Researcher: The binder covers a helix, an adjacent strand and the loop between them on Prp, a ribosomal processing cysteine protease from Erysipelothrix.

The target sequence is: MIQVIVTRSKDSIERIEVSGHAYTNDPGYDLVCAGVSSVMTGALNGFDQLDDNSELIMNEEPYISIRCMTVNKTNQILLQFVLTQLKTIEFSHSDAIQILEKEDIR

The starting nanobody is: EVQLVESGGGLVQPGGSLTLSCAASGSTLIPLLMAWYRQAPGKKRELVAGIMPFGKASYMDSVKGRFTISRDNAKNSVYLQMNSLRAEDTAVYYCAATLFIDGHLEYYWGQGTLVTVSS

Structure prediction before any mutation:
């Protein structure tokens, strides 16, 4: 199962983390993995090009993280757009992807 | 087949400098992430620096200000400029690249190049 963790601080998205696999011989699950990978790859490149205030992590666990170092209008629009795309996939594929919300308590 | 080849390792005195290079071959695709990892004897492999296609770089805390990662997308190459080297920088340095191929992320590693910092 693909797991998405959205960390918020008050009204702002602080981090989106994506991990896990939907590895299966089921063709529908392979398509969900490709869809999520396409969204997150585009997000990483989008942040790389458009926002200087985020930390971008990717490794072969697999794991992807986009974290705001400093909240600004640009990165909040980008993060909300990424989250909306992931929620769109989850709406139709809740058995392959799950989105969990959490609050950063400081 | 995608292959990563590192070069530029060697023996250097404390306070010295080295430039590591890594070239990706076997694909015309520009990698998403290119990175340098290092592994000292008896230690876990650790991420030293990473760089995204449009130039956003990240560094581990202990190398900030001393190391600079850069990339040349036309050559599918990544570089690590290491300045003010210290004994604790002694390790085998590995180049890593992540490619997005046909909707999937594929991860590639080089063979490693040894950096020794010693008097």
């Amino acid at each position: 199962m693909i797991q998405v963790i959205v960390t918020r601080s008050k009204d702002s998205i602080e981090r989106i983390e994506v991990s896990g696999h939907a590895y299966t011989n089921d063709p529908g699950y392979d398509l969900v993995c490709a869809g999520v990978s396409s969204v997150m790859t585009g997000a990483l490149n989008g942040f790389d090009q458009l926002d200087d205030n985020s930390e971008l992590i990717m490794n072969e666990e697999p794991y992807i993280s986009i974290r705001c170092m400093t909240v600004n209008k640009t990165n909040q629009i980008l993060l909300q757009f990424v989250l909306t795309q992931l929620k769109t996939i989850e709406f139709s594929h809740s058995d392959a992807i799950q989105i969990l919300e959490k609050e950063d308590i400081r | 087949e995608v292959q990563l080849v590192e070069s530029g390792g060697g023996l250097v005195q404390p306070g010295g400098s080295l430039t590591l290079s890594c070239a990706a071959s076997g694909s015309t695709l520009i990698p998403l992430l290119m990175a340098w990892y290092r592994q000292a004897p008896g230690k876990k492999r650790e991420l030293v620096a990473g760089i995204m296609p449009f130039g956003k770089a990240s560094y581990m805390d202990s190398v900030k200000g001393r190391f600079t990662i850069s990339r040349d997308n036309a050559k599918n190459s990544v570089y690590l400029q290491m300045n003010s080297l210290r004994a604790e920088d002694t390790a085998v340095y590995y180049c890593a690249a992540t490619l997005f191929i046909d909707g999937h992320l594929e991860y590639y590693w080089g063979q490693g190049t040894l950096v020794t910092v010693s008097s």

How are its variants compared?

Modeller: Each is set against the incumbent, the best design so far, and its mutations are kept only if it ranks better. Every structure and effect on binding is computed with a structure prediction model, and none is measured. Numbering runs sequentially along each chain, with no antibody scheme.

Researcher: Take Phe100→Met/Tyr107→Leu in CDR3. Phe100 rests on Ser37, Ser38 and Thr41 of the target helix. Tyr107 lies against target Asn59 and Glu60 and hydrogen-bonds to the Asn59 backbone. What happens?

Modeller: The variant ranks worse and cannot be placed on the target with confidence. Both aromatic rings go, and leucine cannot form a side-chain hydrogen bond, but either mutation could be responsible.

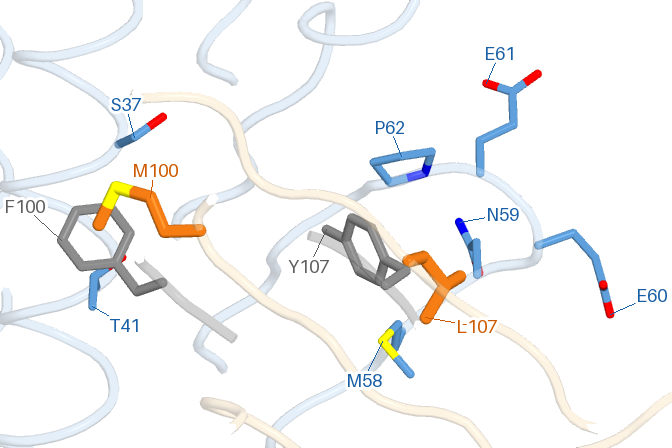
Phe100→Met/Tyr107→Leu near target Ser37, Thr41, Asn59 and Glu60, with old side chains gray, new ones orange and target residues blue. Dashes in these pictures mark polar contacts in a single prediction; some don't hold up in repeat predictions, and the text doesn't count them.

Researcher: What about Lys56→Val in CDR2? The lysine touches target Asp48 and Leu56, and hydrogen-bonds through its backbone to Asp48 and through its side chain to the target's Ser54 backbone.

Modeller: That is expected to reduce affinity, and no reliable pose emerges. Valine is short and nonpolar, so it probably forfeits the bond that lysine's long arm supplies.

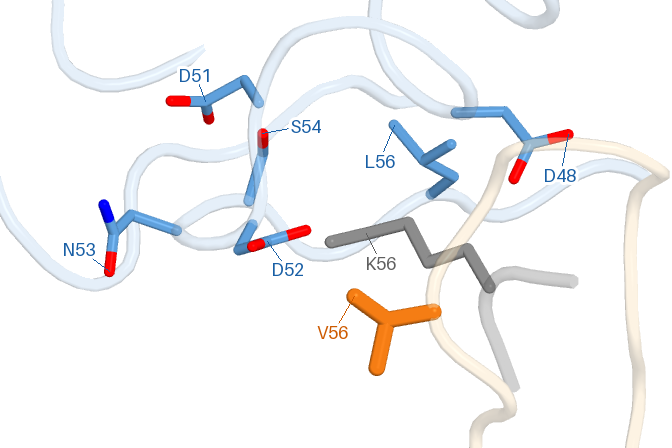
Lys56→Val laid onto the incumbent's pose, near target Asp48, Ser54 and Leu56.

Researcher: Next door, the binder's Gly55 only grazes target Asp48. How does Gly55→Tyr fare?

Modeller: The calculation disfavors it and leaves its placement uncertain. The loop may need glycine's backbone freedom, or may lack room for a ring.

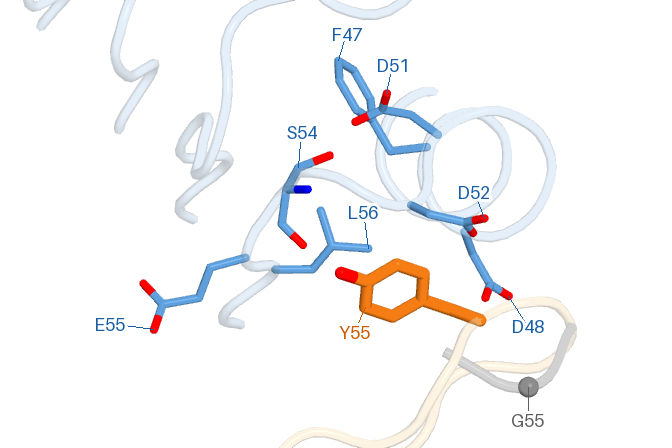
Gly55→Tyr laid onto the incumbent's pose, near target Phe47, Asp48 and Asp51.

Researcher: Also in CDR2, Met52 sits against Leu44 and Asp48 of the target helix. What does Met52→Phe do?

Modeller: It is predicted to be beneficial and becomes the incumbent. Phe52 keeps both contacts and reaches Leu56 and Met58 on the target strand, although binder Phe54 loses touch with target Asn45. The ring plausibly fills the hydrophobic space between helix and strand more completely.

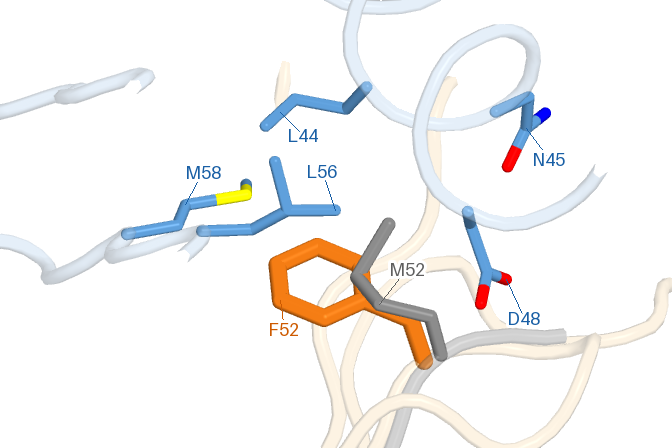
Met52→Phe among target Leu44, Asp48, Leu56 and Met58.

Researcher: In CDR3, Leu105 leans on target Met58. And Leu105→Val?

Modeller: It ranks far worse, with no dependable pose. Valine is still hydrophobic, so the likely problem is its shorter reach.

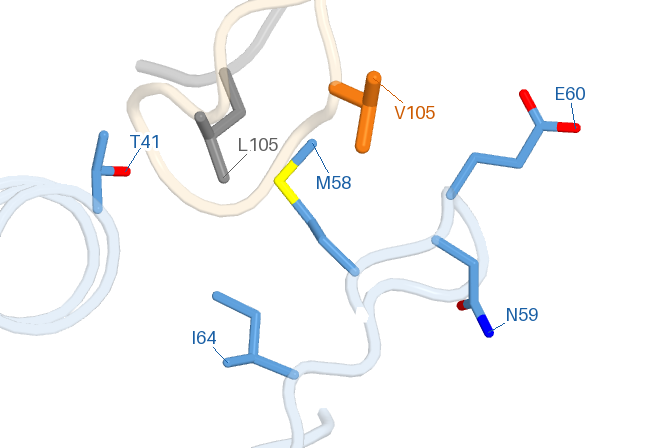
Leu105→Val near target Thr41, Met58 and Ile64.

Researcher: Consider Phe54→Ala/His104→Arg/Leu105→Phe/Tyr107→Thr. Phe54 touches target Asp48 and Gln49, with a backbone hydrogen bond to Asp48, and His104 skims target Asp30 and Ala34. Leu105 and Tyr107 cover the target from Met58 to Glu60.

Modeller: This combination is strongly disfavored by the calculation. With four mutations and no trustworthy structure, the contacts cannot tell us which is at fault.

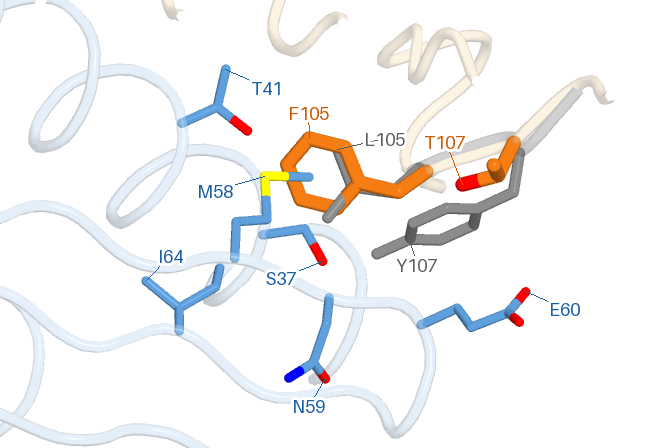
Leu105→Phe/Tyr107→Thr from this variant, laid onto the incumbent's pose near target Met58, Asn59 and Glu60.

Researcher: What if Phe54→Gln comes alone, replacing the ring beside target Asp48 and Gln49?

Modeller: That is expected to enhance affinity, and it is carried forward. Gln54 touches the same residues and keeps the backbone bond, so the contacts do not explain the gain. A polar side chain may simply suit these polar neighbours better.

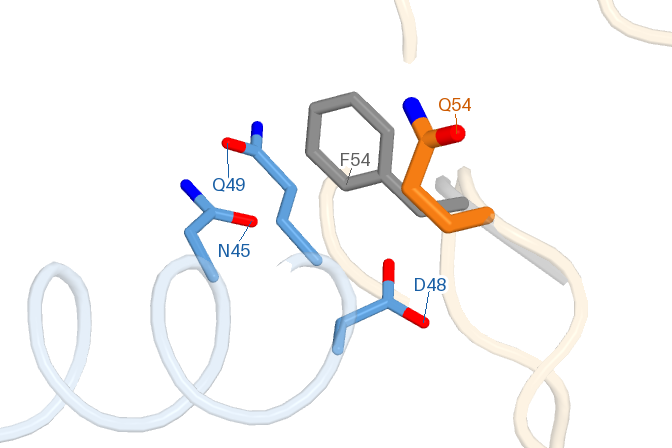
Phe54→Gln beside target Asn45, Asp48 and Gln49.

Researcher: In CDR1, Leu32 contacts target Thr41 and Met58. How about Leu32→Glu?

Modeller: It is predicted to be highly deleterious, and the binder has no settled placement. Burying a carboxylate against this largely nonpolar patch would probably mean shedding water with no opposite charge to compensate.

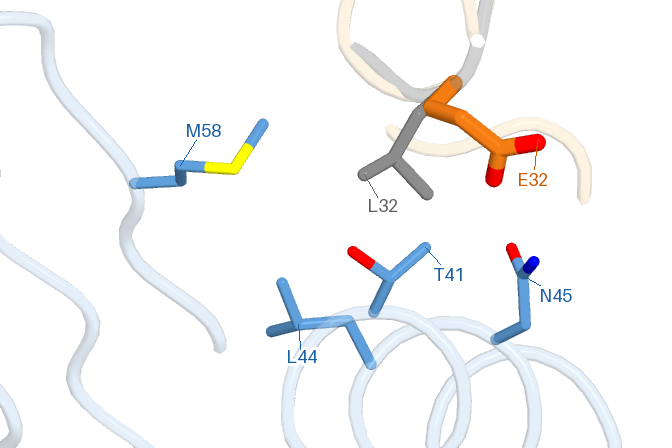
Leu32→Glu laid onto the incumbent's pose, near target Thr41, Leu44 and Met58.

Researcher: Pro53 in CDR2 makes only glancing contact with target Asn45 and Asp48. What comes of Pro53→Arg?

Modeller: The variant ranks far worse and lacks a reliable pose. Such light contacts do not account for that. Proline may hold the loop in shape, or arginine may be hard to accommodate.

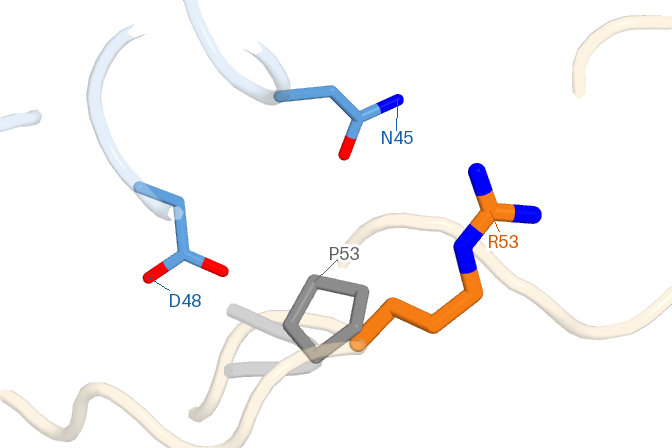
Pro53→Arg beside target Asn45 and Asp48.

Researcher: Pro53→His/Gln54→Arg changes that proline along with the glutamine lying on target Asp48 and Gln49. Where does it rank?

Modeller: Worse than the incumbent. His53 brushes only Asp48, Arg54 keeps the glutamine's contacts, and binder Leu105 gains target Thr41. Losing proline's rigidity would fit both variants at position 53, though Arg54 could also contribute here.

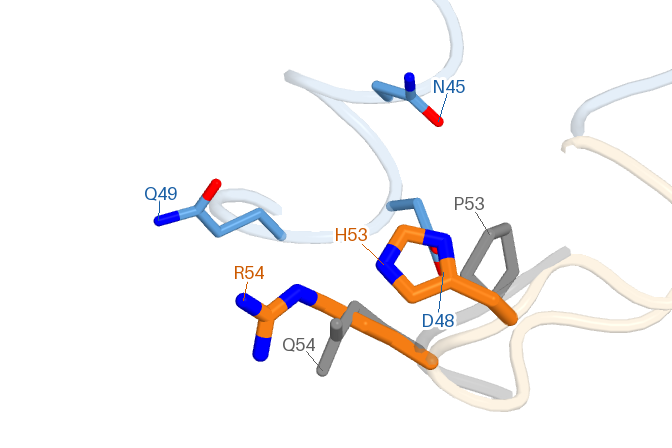
Pro53→His/Gln54→Arg near target Asn45, Asp48 and Gln49.

Researcher: And Lys56→Tyr/Phe100→Trp? In the incumbent, Lys56 touches target Asp48 and Leu56 and bonds to Asp48 and the backbones of Asp51 and Ser54. Phe100 still covers target Ser37, Ser38 and Thr41.

Modeller: The pair is expected to reduce affinity sharply, and its position on the target is unresolved. Tyrosine may fail to reproduce lysine's bonds, or tryptophan may crowd the helix, but the effects cannot be separated.

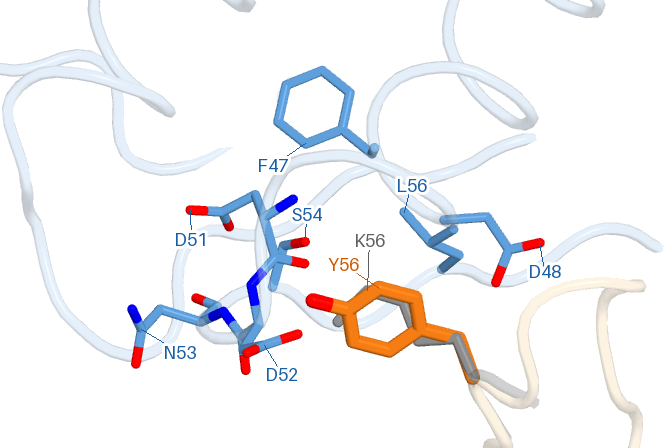
Lys56→Tyr from this variant, laid onto the incumbent's pose near target Asp48, Asp51 and Ser54.

Researcher: Now take Leu33→Met/Gln54→Lys/Lys56→Ser/Ser58→Met. Leu33 in CDR1 touches target Met58, Gln54 and Lys56 both engage target Asp48, and Ser58 in CDR2 hydrogen-bonds to the target's Leu56 backbone.

Modeller: The calculation disfavors it. Met33 and Lys54 preserve the earlier contacts, and Leu105 gains target Thr41. Ser56 bonds to target Asp48 but no longer reaches Asp51, Ser54 or Leu56, while the binder's new Met58 trades serine's bond for contact with target Ile57. The lost bonds to the target backbone are a plausible cost.

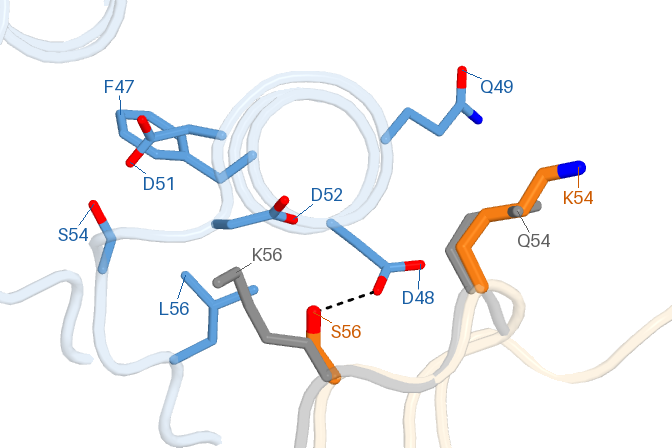
Gln54→Lys/Lys56→Ser from this variant, near target Asp48, Gln49, Asp51 and Ser54.

Researcher: What about Leu33→Arg/Gln54→Ala/Ser58→Asn/Tyr107→Thr? On the target, the old residues respectively meet Met58, the Asp48 and Gln49 pair, the Leu56 backbone, and the Asn59 and Glu60 pair.

Modeller: It ranks better, so all four mutations join the incumbent. Arg33 lies along target Met58, bonds to its backbone and forms a salt bridge with Glu60, which also accepts a hydrogen bond from Thr107. Ala54 keeps the glutamine's contacts, and Asn58 touches target Ile57 in place of the Leu56 bond. Framework residues Tyr37 and Leu47 now meet target Asn59, while Leu32 exchanges target Met58 for Leu44. Better pairing with Glu60 may drive the gain, though this variant isolates no mutation.

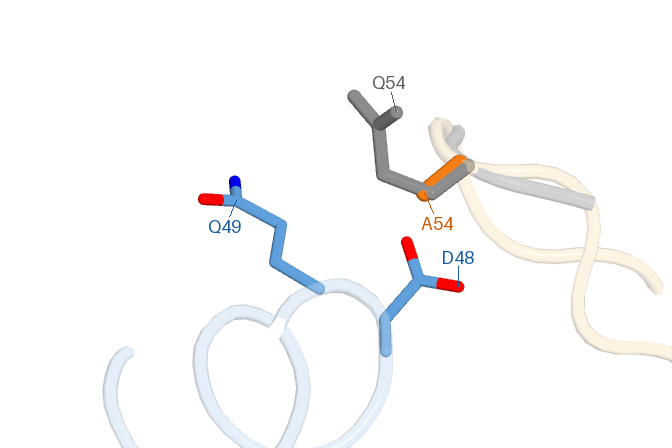
Gln54→Ala from this variant, beside target Asp48 and Gln49.

Researcher: With Thr107 touching and hydrogen-bonding to target Glu60, what does the reversal Thr107→Tyr do?

Modeller: It is predicted to be deleterious. Tyrosine touches Glu60 without the bond, and both the Arg33 salt bridge and Leu47's contact with target Asn59 disappear, although Leu32 regains target Met58. In this setting, the smaller threonine seems to let Glu60 pair with the arginine.

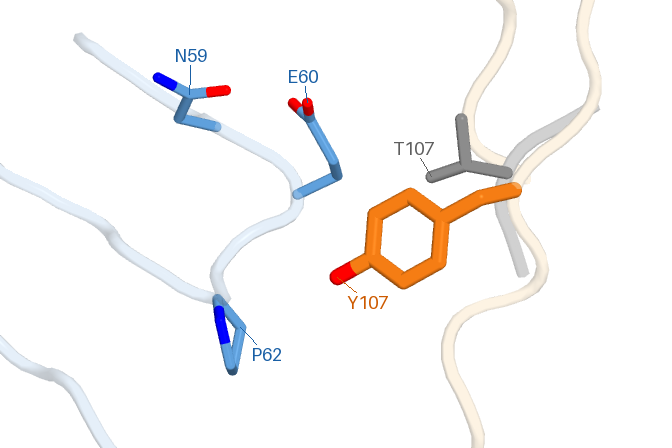
Thr107→Tyr near target Asn59, Glu60 and Pro62.

Researcher: The binder's Phe52 now rests on target Leu44, Asp48 and Leu56. How does Phe52→Met compare?

Modeller: It ranks far worse and cannot be positioned confidently, even though the starting design has methionine there. Both directions of this swap favor phenylalanine, probably because its ring spans helix and strand.

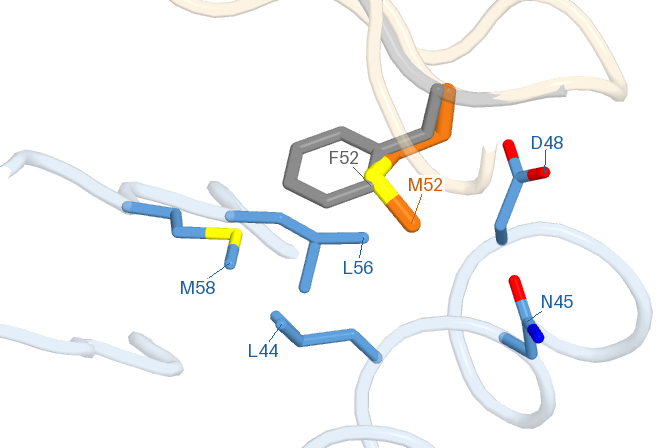
Phe52→Met among target Leu44, Asp48 and Leu56.

Researcher: Take Asn58→Ser/Leu105→Trp, where the asparagine touches target Ile57 and the leucine touches target Met58.

Modeller: This is expected to enhance affinity, and both mutations are kept. Ser58 restores the bond to the target's Leu56 backbone. Trp105 spreads over target Ser37, Met40, Met58 and Ile64 and hydrogen-bonds to Thr41. Elsewhere, Leu32 regains target Met58 and Thr98 bonds to target Glu60. The indole probably fills space that leucine leaves empty, but serine may share the credit.

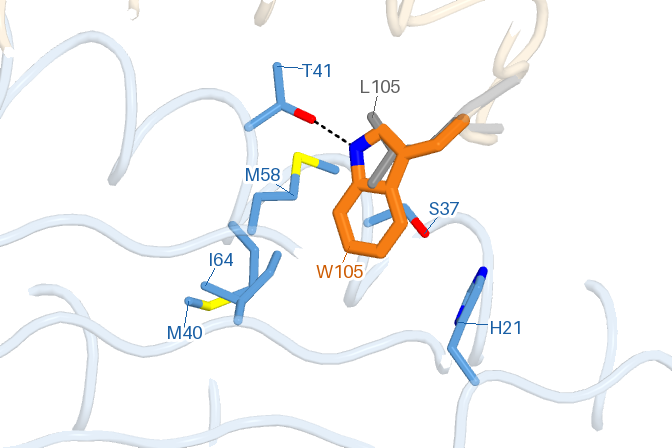
Leu105→Trp from this variant, among target Ser37, Met40, Thr41, Met58 and Ile64.

Researcher: The binder's Arg33 contacts target Met58, bonds to its backbone and pairs with Glu60. What about Arg33→Tyr?

Modeller: It is disfavored by the calculation. Tyr33 still touches Met58 but makes neither polar link. Tyr37 and Leu47 also lose target Asn59, and Thr98 loses its bond to Glu60. Arginine's charge and reach appear to organize this side of the interface.

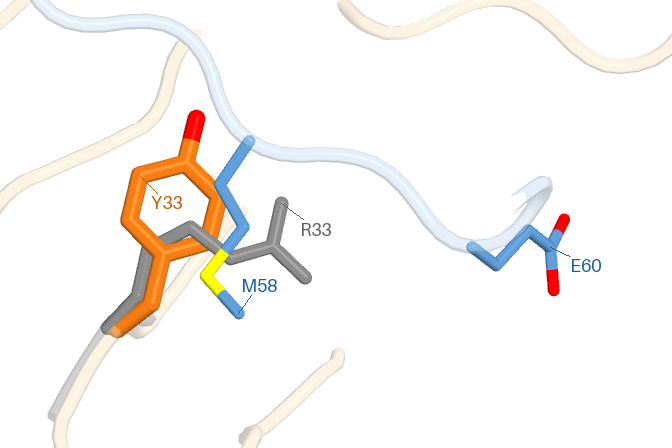
Arg33→Tyr beside target Met58 and Glu60.

Researcher: Which design is best overall?

Modeller: The one carrying Leu33→Arg/Met52→Phe/Phe54→Ala/Leu105→Trp/Tyr107→Thr. It ranks far better than the start and has a confidently predicted interface, though whether it really binds is unknown.

Its sequence is: EVQLVESGGGLVQPGGSLTLSCAASGSTLIPLRMAWYRQAPGKKRELVAGIFPAGKASYMDSVKGRFTISRDNAKNSVYLQMNSLRAEDTAVYYCAATLFIDGHWETYWGQGTLVTVSS

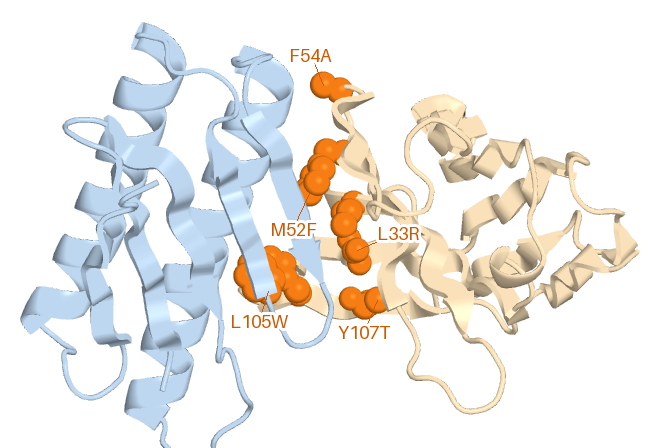
The whole final complex, with the target pale blue, the binder pale orange and side chains that differ from the start as orange spheres.

Researcher: So what does this target want from a binder?

Modeller: The predictions favor hydrophobic side chains bridging its helix and strand: leucine at binder position 32, phenylalanine at 52 and, alongside Ser58, tryptophan at 105, with Phe100 resting on the helix. Around these they favor polar partners, namely Arg33 and the small Thr107 for target Glu60, and Lys56 and Ser58 for the target backbone. Binder position 54 bonds to target Asp48 through its backbone and appears not to need a ring.

They disfavor a negative charge at binder position 32, methionine at 52, valine at 56 or 105, and tyrosine in place of Arg33 or Thr107. They also favor keeping Pro53 and Gly55, which hardly touch the target but may shape the loop that does.